# Substitutions in a nanobody designed against a Moraxellaceae phage tail assembly protein

Target, a phage tail assembly protein or one domain of it: MSNQNQNTANPTHLVAEQLNTHTMIVLKFPIKNGLGETVSELKMRRAKVGDLRTVGQMKNEMEQELALFACLTGLVPEDLDLLDTADYKQIQDTFRKFSE

Starting nanobody (VHH): QVQLVESGGGLVQPGGSLRLSCAASGFSDSLFSNNAMGWFRQAPGQGLEAVAAINSDGSSTYYADSVKGRFTISRDNSKNTLYLQMNSLRAEDTAVYYCAAIFSLPGGHDFWPIYWGQGTLVTVSS

Folding the sequences together gives this model.
Amino acid sequence: MSNQNQNTANPTHLVAEQLNTHTMIVLKFPIKNGLGETVSELKMRRAKVGDLRTVGQMKNEMEQELALFACLTGLVPEDLDLLDTADYKQIQDTFRKFSE
Amino acid sequence: QVQLVESGGGLVQPGGSLRLSCAASGFSDSLFSNNAMGWFRQAPGQGLEAVAAINSDGSSTYYADSVKGRFTISRDNSKNTLYLQMNSLRAEDTAVYYCAAIFSLPGGHDFWPIYWGQGTLVTVSS
């Protein structure tokens, strides 16, 4: 997210606020979810410390990561298993950017 | 309630050794053994520095460059205890050392502390 802007009050301010609550991820390799729907993009919300504490209850780091990303993207874990590894990497990279 | 309690700090001469321990209590069930753990330190007037981290089963570790070869992180999940063996101590290792449970991503560099201990002071001085 760059600083600023910009010139005059306009609808862009409202759009920027919506974008700050979610990041859109366009899948390179769309999947079909358990309902048969084609998923070509994900909306990923920012994580809170409470999310991290909640998934810390899972048995190991891999399960914690999968549970967190399912929670943040709204996918069920089974659908995460369908993602191409390049798309899964996009989710990981997006999460890393939340800490910037 | 979750508690992480560090011990083993103290005064030591340069070149000496100390072993820090961090005992976890009040964690629900297997919370200690489910989580990566780390040691962090803060020297007077300085920011917080990640010193070392270890994943939940102990198979992967991270060390800051300033401590590689001198410090060893380990854990004993049967005792819910994290350790830091500090050898060849230097004056610049003087700091308060904190134990933390952490969330981490692969690559060993990204650590998000989620529970903290209260700290134990290590002073390295002649």

The site is mostly helical. Target Leu52, Leu68, Phe69 and Phe95 offer nonpolar surface among the charged Arg53, Glu61, Glu65 and Arg96, with a loop at Met58 to Asn60. The starting binder meets the loop region through CDR1, target Glu61 through CDR2 and the nonpolar surface through CDR3.

The structures and the effect of each sequence change are inferred by computation, not measured. Numbering is sequential along each chain, without an antibody scheme, and all substitutions are in the binder.

## p.Ala36Lys + p.Ser104Tyr

In the prediction, this mutant looks like a step backward from the starting design. Binder Ala36 only grazes target Glu61, and binder Ser104 has no steady partner. The variant cannot be placed reliably, so crowding by the larger side chains is only a possibility.

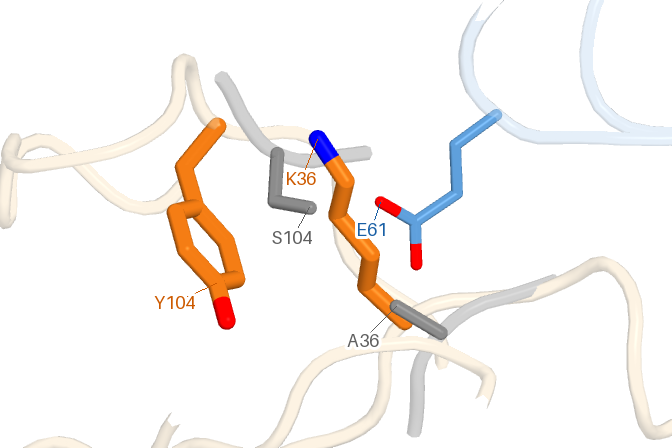
p.Ala36Lys + p.Ser104Tyr near target Glu61, with old side chains gray, new ones orange and target residues blue. The close-ups each come from a single predicted structure, whose polar contacts are dashed; the discussion ignores those that don't recur across predictions.

## p.Ser28Thr + p.Leu31Lys + p.Asn35Val + p.Phe103Glu

This variant's predicted affinity sinks far below that of the starting design, still the current lead. Binder Phe103 lies against target Leu52, Leu68 and Phe95, and also Glu65. Glutamate would bring a charge into nonpolar surroundings beside another acid, while binder Val35 cannot reproduce asparagine's hydrogen bond to the target Gly56 backbone. Either could contribute, but no dependable arrangement emerges.

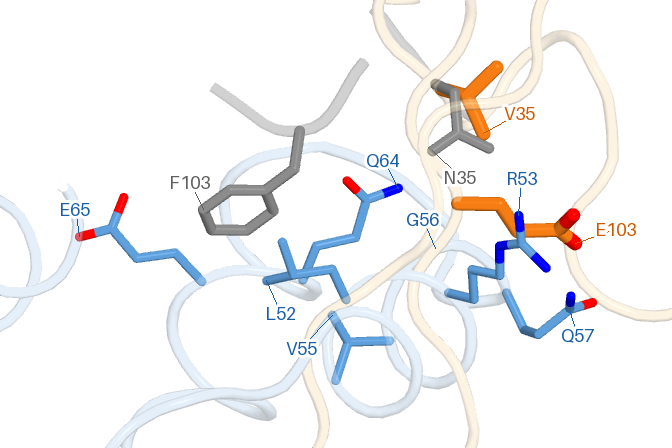
p.Phe103Glu + p.Asn35Val overlaid on the earlier pose, with target Leu52, Gly56 and Glu65.

## p.Ile114Tyr

With p.Ile114Tyr, the modelled affinity for the target rises. The residue keeps its contact with target Leu52 and its main-chain hydrogen bond to Arg53, and now also rests against target Arg53 and Gly56. The broader ring plausibly covers this helix better. Binder Trp112 meanwhile trades contact with target Leu52 for Arg96. This variant becomes the current lead.

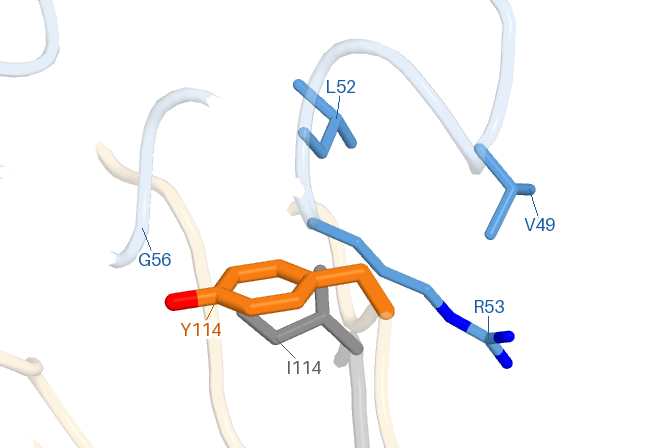
p.Ile114Tyr with target Val49, Leu52, Arg53 and Gly56.

## p.Ser56Tyr + p.Phe103Tyr

It would seem that this pair leaves predicted affinity much lower, with no well-defined complex. Binder Ser56 hydrogen-bonds to target Glu61 through both side chain and backbone, a geometry tyrosine may be too long to keep. The added hydroxyl at binder position 103 may also be poorly accommodated near target Leu68 and Phe95.

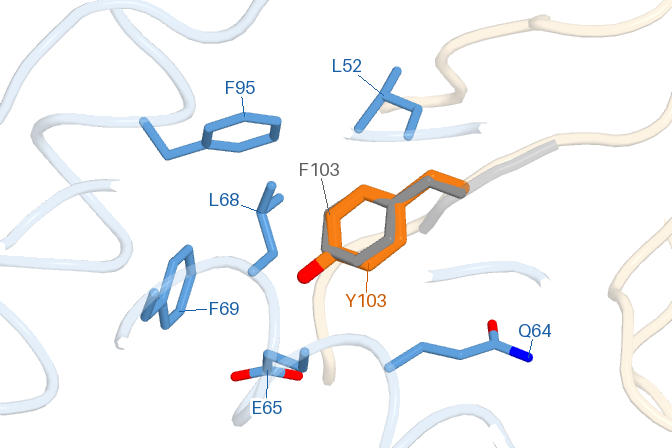
p.Phe103Tyr overlaid on the earlier pose, with target Leu52, Leu68 and Phe95.

## p.Asn34Ser + p.Leu105Gln + p.Pro106Tyr + p.Tyr115Trp

This variant is expected to lose much of the current lead's affinity. Binder Asn34 hydrogen-bonds to the target Met58 backbone, and binder Leu105 touches target Phe69 and Phe95. Serine may fall short of the loop and glutamine may suit the rings poorly, although the variant's placement is uncertain and the substitutions cannot be separated.

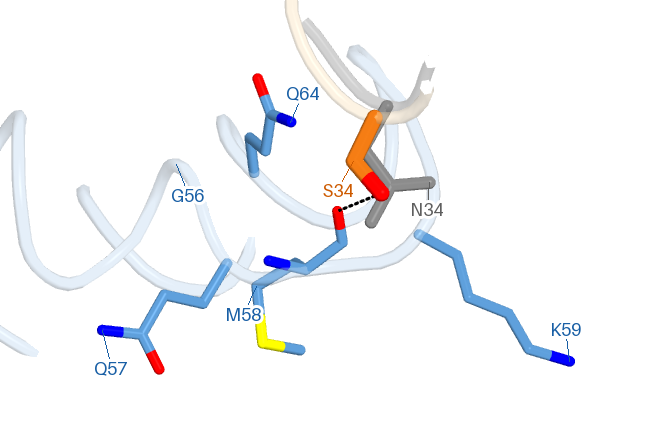
p.Asn34Ser with target Gln57, Met58, Lys59 and Gln64.

## p.Phe103Met + p.Tyr114Arg

This variant shows sharply reduced binding in the prediction, and its orientation is unresolved. Both substitutions remove rings that contact target Leu52. Flexible methionine may fill the space less well, and binder Arg114 would put a positive charge beside target Arg53.

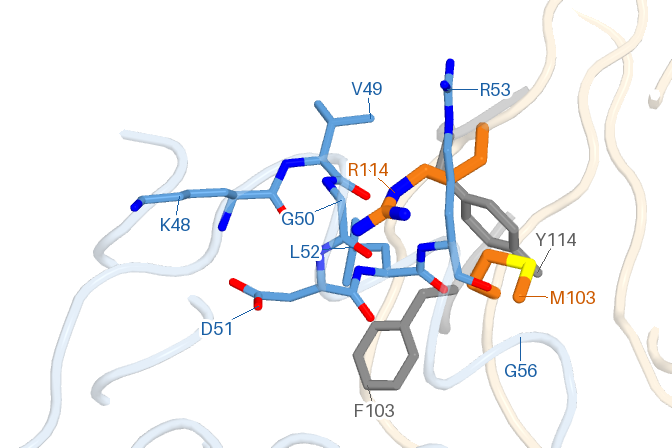
p.Phe103Met + p.Tyr114Arg overlaid on the earlier pose, with target Val49, Leu52 and Arg53.

## p.Ser28Asp + p.Asn55Ser

As modelled, this mutant looks like an improvement, and it becomes the current lead. Binder position 28 has no steady target contact before or after, and position 55 still only brushes target Glu61. Binder Trp112 loses its packing against target Ser99. These contacts do not explain the gain.

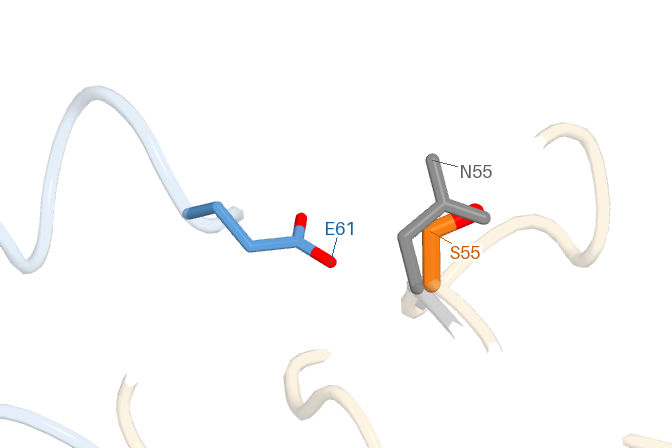
p.Asn55Ser with target Glu61.

## p.Tyr114Ile

The revertant's computed affinity drops far below the current lead's. Isoleucine retains the contacts with target Leu52 and Arg53, including the main-chain hydrogen bond. Binder Trp112, however, leaves target Arg96 and returns to Leu52, reversing its earlier exchange. Tyrosine may therefore act partly by positioning the neighbouring part of CDR3.

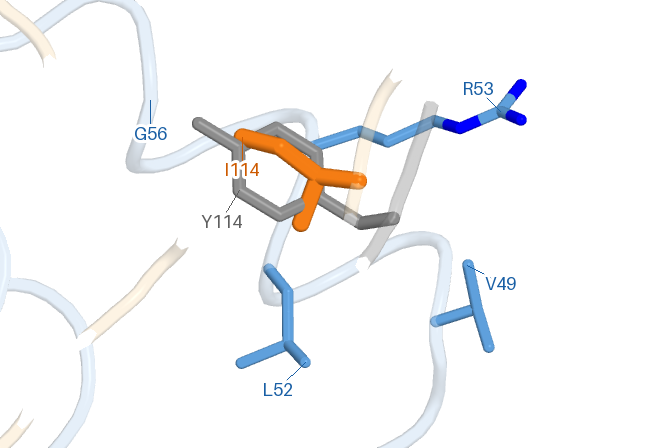
p.Tyr114Ile with target Leu52, Arg53 and Gly56.

## p.Trp112Met

With p.Trp112Met, predicted affinity falls steeply. Binder Trp112 lies against target Phe95 and Arg96 and hydrogen-bonds to Ser99, whereas methionine keeps only the Phe95 contact. The salt bridge from binder Asp110 to target Arg96 also disappears, suggesting that a ring here supports the adjacent charge pair.

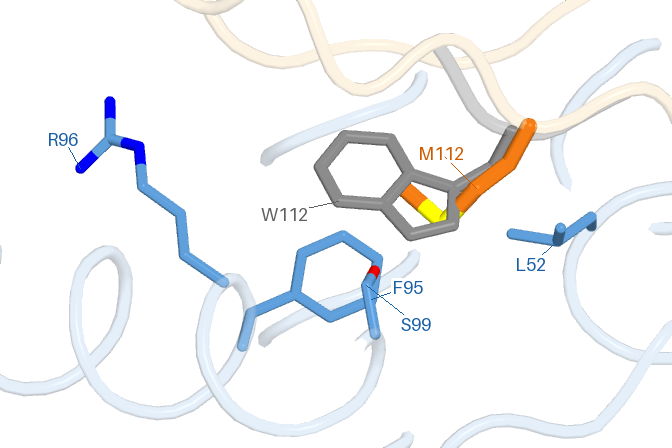
p.Trp112Met with target Phe95, Arg96 and Ser99.

## p.Tyr114Glu

It would seem that p.Tyr114Glu leaves modelled affinity far lower. Glutamate might in principle pair with target Arg53, but no reliable complex is obtained. A complementary charge apparently cannot replace the ring's packing against target Leu52 and Arg53.

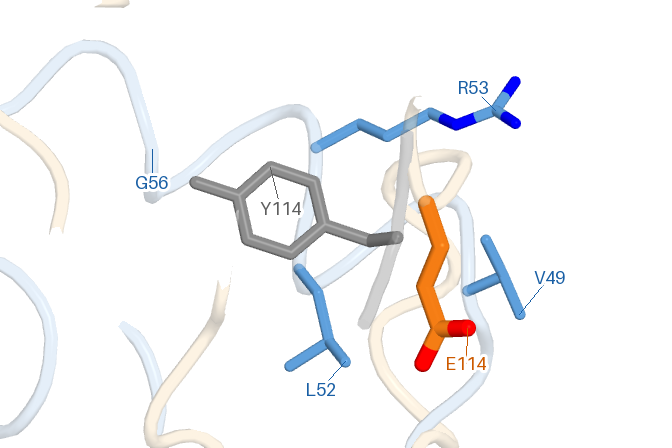
p.Tyr114Glu overlaid on the earlier pose, with target Leu52 and Arg53.

## p.Trp112Tyr + p.Tyr115Arg

This variant is predicted to lose affinity. Binder Tyr112 touches target Phe95 and Ser99 but lacks tryptophan's hydrogen bond to Ser99 and its contact with Arg96. Binder Arg115 still lies against target Arg53, now bringing like charges together. Repulsion is a plausible cost, though neither substitution is tested alone.

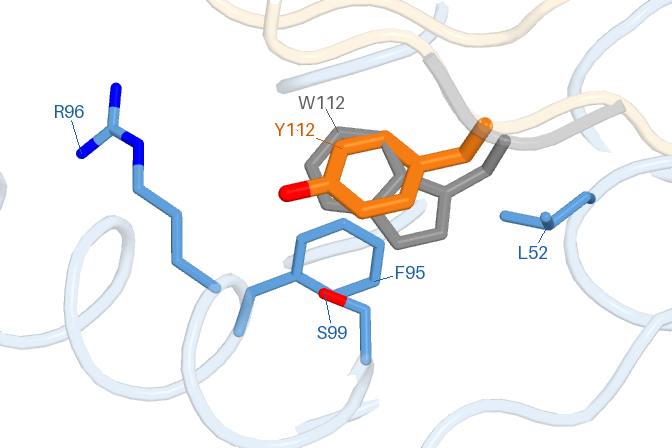
p.Trp112Tyr with target Phe95, Arg96 and Ser99.

## p.Asn35Tyr + p.Tyr114Gln

This variant shows greatly reduced computed binding and no trustworthy geometry. In the current lead, binder Asn35 hydrogen-bonds to target Gln64 and the Gly56 backbone, which a bulky tyrosine is unlikely to reproduce. Glutamine at binder position 114 also gives up the ring beside target Leu52 and Arg53.

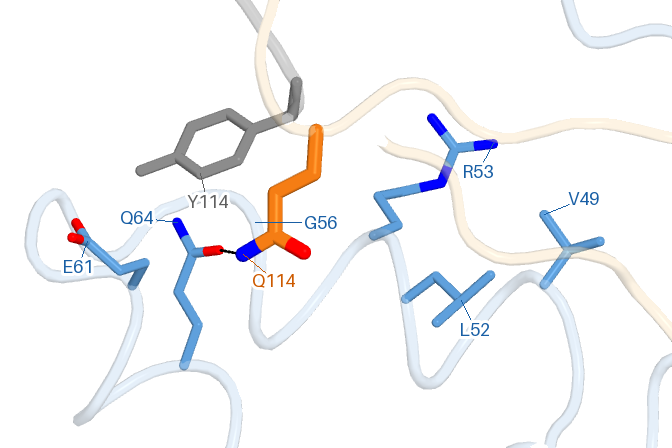
p.Tyr114Gln with target Leu52, Arg53 and Gly56.

## p.Leu31Ile + p.Ser104Thr + p.Pro106Trp + p.Trp112Tyr

In the prediction, this mutant looks like an advance, and all four substitutions enter the current lead. Binder Pro106 makes a main-chain hydrogen bond to target Arg96. Tryptophan instead reaches target Met62 and bonds through its backbone to Glu65 and Gln92. Replacing proline frees a backbone NH, which may help.

Binder Ile31 keeps the contact with target Gln57, and binder Thr104 only skims target Glu61 and Glu65. Binder Tyr112 again meets target Phe95 and Ser99 without the hydrogen bond, and binder Asp110 gains packing against target Arg96. No single substitution can be credited.

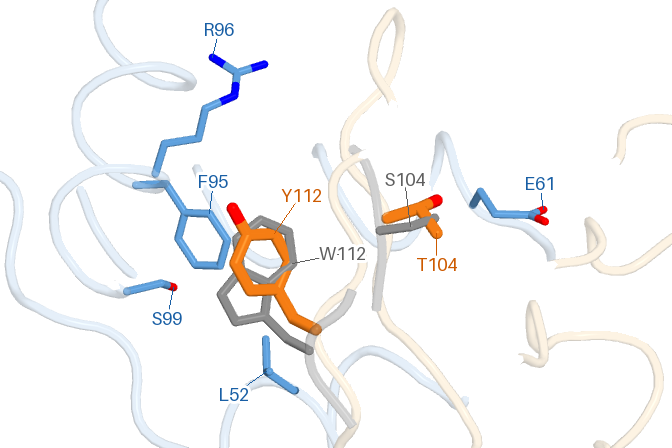
p.Trp112Tyr + p.Ser104Thr with target Glu61, Phe95, Arg96 and Ser99.

## p.Ile31Gln + p.Ser56Gly + p.Leu105Arg + p.Tyr114Leu

This variant's expected affinity sinks far below the current lead's, and its position on the target is undetermined. Binder Leu105 sits against target Glu65, Phe69, Phe95 and Arg96, where arginine would face aromatic surface and a like charge despite the nearby acid. Binder Gly56 also lacks the hydroxyl that bonds to target Glu61, and position 114 loses its ring.

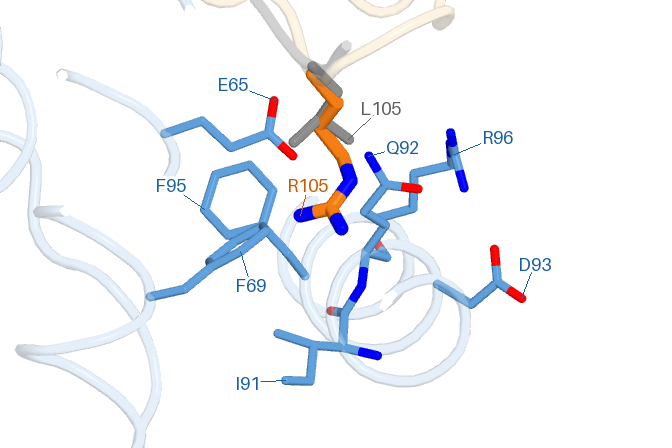
p.Leu105Arg overlaid on the earlier pose, with target Glu65, Phe69, Phe95 and Arg96.

## p.Asn34Leu + p.Ser56Ala + p.Tyr112Ala + p.Tyr115Met

With these substitutions, predicted affinity falls heavily. They remove the side-chain groups that hydrogen-bond to target Glu61 and to the backbone of Gln57 and Met58, along with the rings against target Phe95 and Arg53. The losses may add up, but the new complex is too uncertain to inspect.

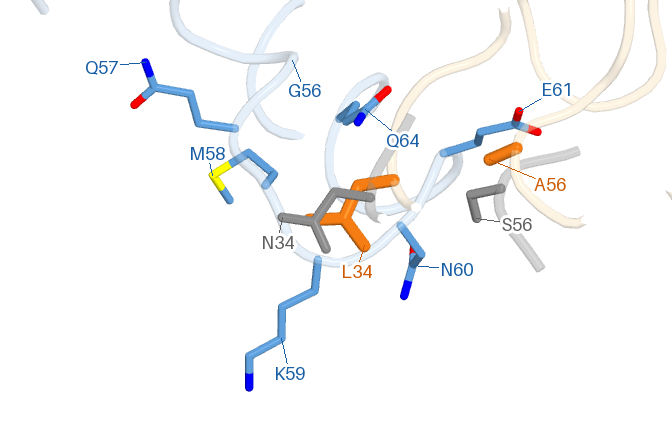
p.Asn34Leu + p.Ser56Ala with target Gln57, Met58, Lys59 and Glu61.

## p.Asn35Gln + p.Ser55His + p.Phe103Ile + p.Trp106Phe

This combination appears to leave computed affinity much lower, and the binder shifts on the target. Binder Ile103 touches only target Leu52 and Val55, giving up Gln64, Glu65, Leu68 and Phe95. Binder position 106 moves from target Met62 to the surface around Phe69 and Phe95. Binder Gln35 keeps the bond to target Gly56, but binder Asn34 loses its bonds to target Gln57 and Met58. New hydrogen bonds to target Glu61 and Gly56 apparently do not compensate.

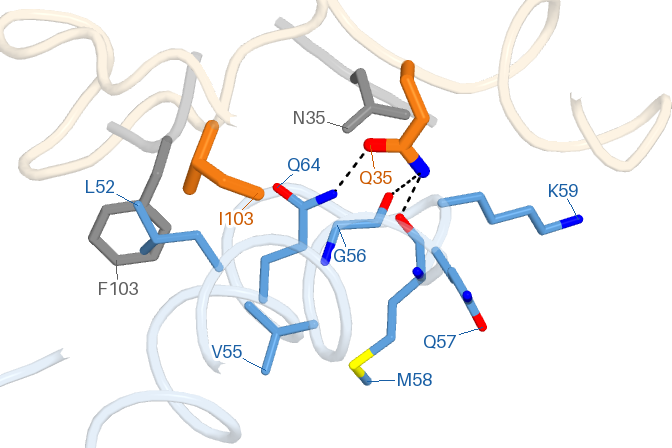
p.Phe103Ile + p.Asn35Gln with target Leu52, Val55, Gly56 and Gln64.

## p.Ile31Leu + p.Asn35Tyr + p.Leu105Tyr + p.Tyr114Phe

This variant is expected to lose a great deal of affinity. Binder Tyr35 still touches target Gly56 but no longer bonds to its backbone, and binder Ser30 replaces position 31 against target Gln57. Binder Tyr105 exchanges target Phe69 for Gln92 and gains a hydrogen bond to Arg96. Binder Phe114 keeps tyrosine's contacts and adds target Gly56. The lost interactions may outweigh the new ones.

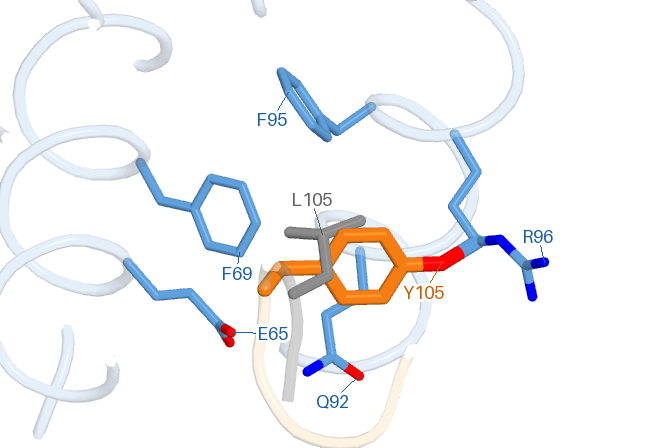
p.Leu105Tyr, with the earlier binder overlaid on the new pose, beside target Phe69, Gln92, Phe95 and Arg96.

## p.Leu105Thr + p.Tyr114Met

This variant shows much weaker predicted binding. Binder Thr105 retains target Phe95 but loses Glu65, Phe69 and Arg96, consistent with a side chain too short and polar for this surface. Binder Met114 keeps tyrosine's partners and adds target Gly56. It may still contribute to the loss, since isoleucine also keeps those partners and fares poorly.

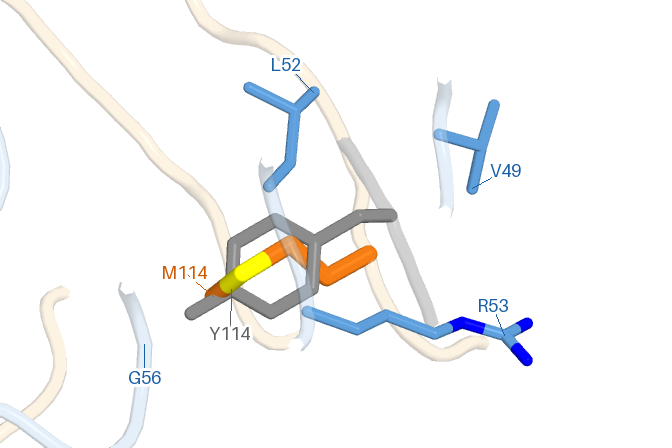
p.Tyr114Met with target Leu52, Arg53 and Gly56.

## Final design and the preferences of the site

The best design carries p.Ser28Asp + p.Leu31Ile + p.Asn55Ser + p.Ser104Thr + p.Pro106Trp + p.Trp112Tyr + p.Ile114Tyr. It is predicted to bind far better than the starting nanobody, through a confidently modelled interface.

Final sequence: QVQLVESGGGLVQPGGSLRLSCAASGFDDSIFSNNAMGWFRQAPGQGLEAVAAISSDGSSTYYADSVKGRFTISRDNSKNTLYLQMNSLRAEDTAVYYCAAIFTLWGGHDFYPYYWGQGTLVTVSS

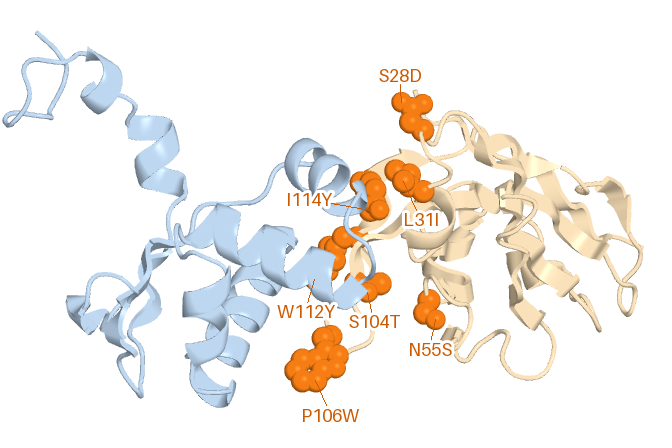
The final complex, with the target pale blue, the binder pale orange and side chains that differ from the start as orange spheres.

The predictions favor a nonpolar CDR3 centre, with binder Phe103 and Leu105 covering target Leu52, Leu68, Phe69 and Phe95. Around it they favor small hydrogen-bonding side chains: binder Asn34 and Asn35 against the target backbone from Gly56 to Met58, and binder Ser56 against target Glu61. These preferences, like that for binder Trp106 beside target Met62, rest on combined substitutions.

Single substitutions give firmer support at two binder positions. Tyrosine is favored over isoleucine or glutamate at 114, against target Leu52 and Arg53. At 112, against target Phe95, tryptophan is favored over methionine, and tyrosine serves in the final combination, where binder Asp110 keeps its salt bridge to target Arg96.

The predictions disfavor variants that put charged or polar groups at binder positions 103 and 105, enlarge positions 35 or 56, remove the rings at 112 or 114, or set an arginine beside target Arg53.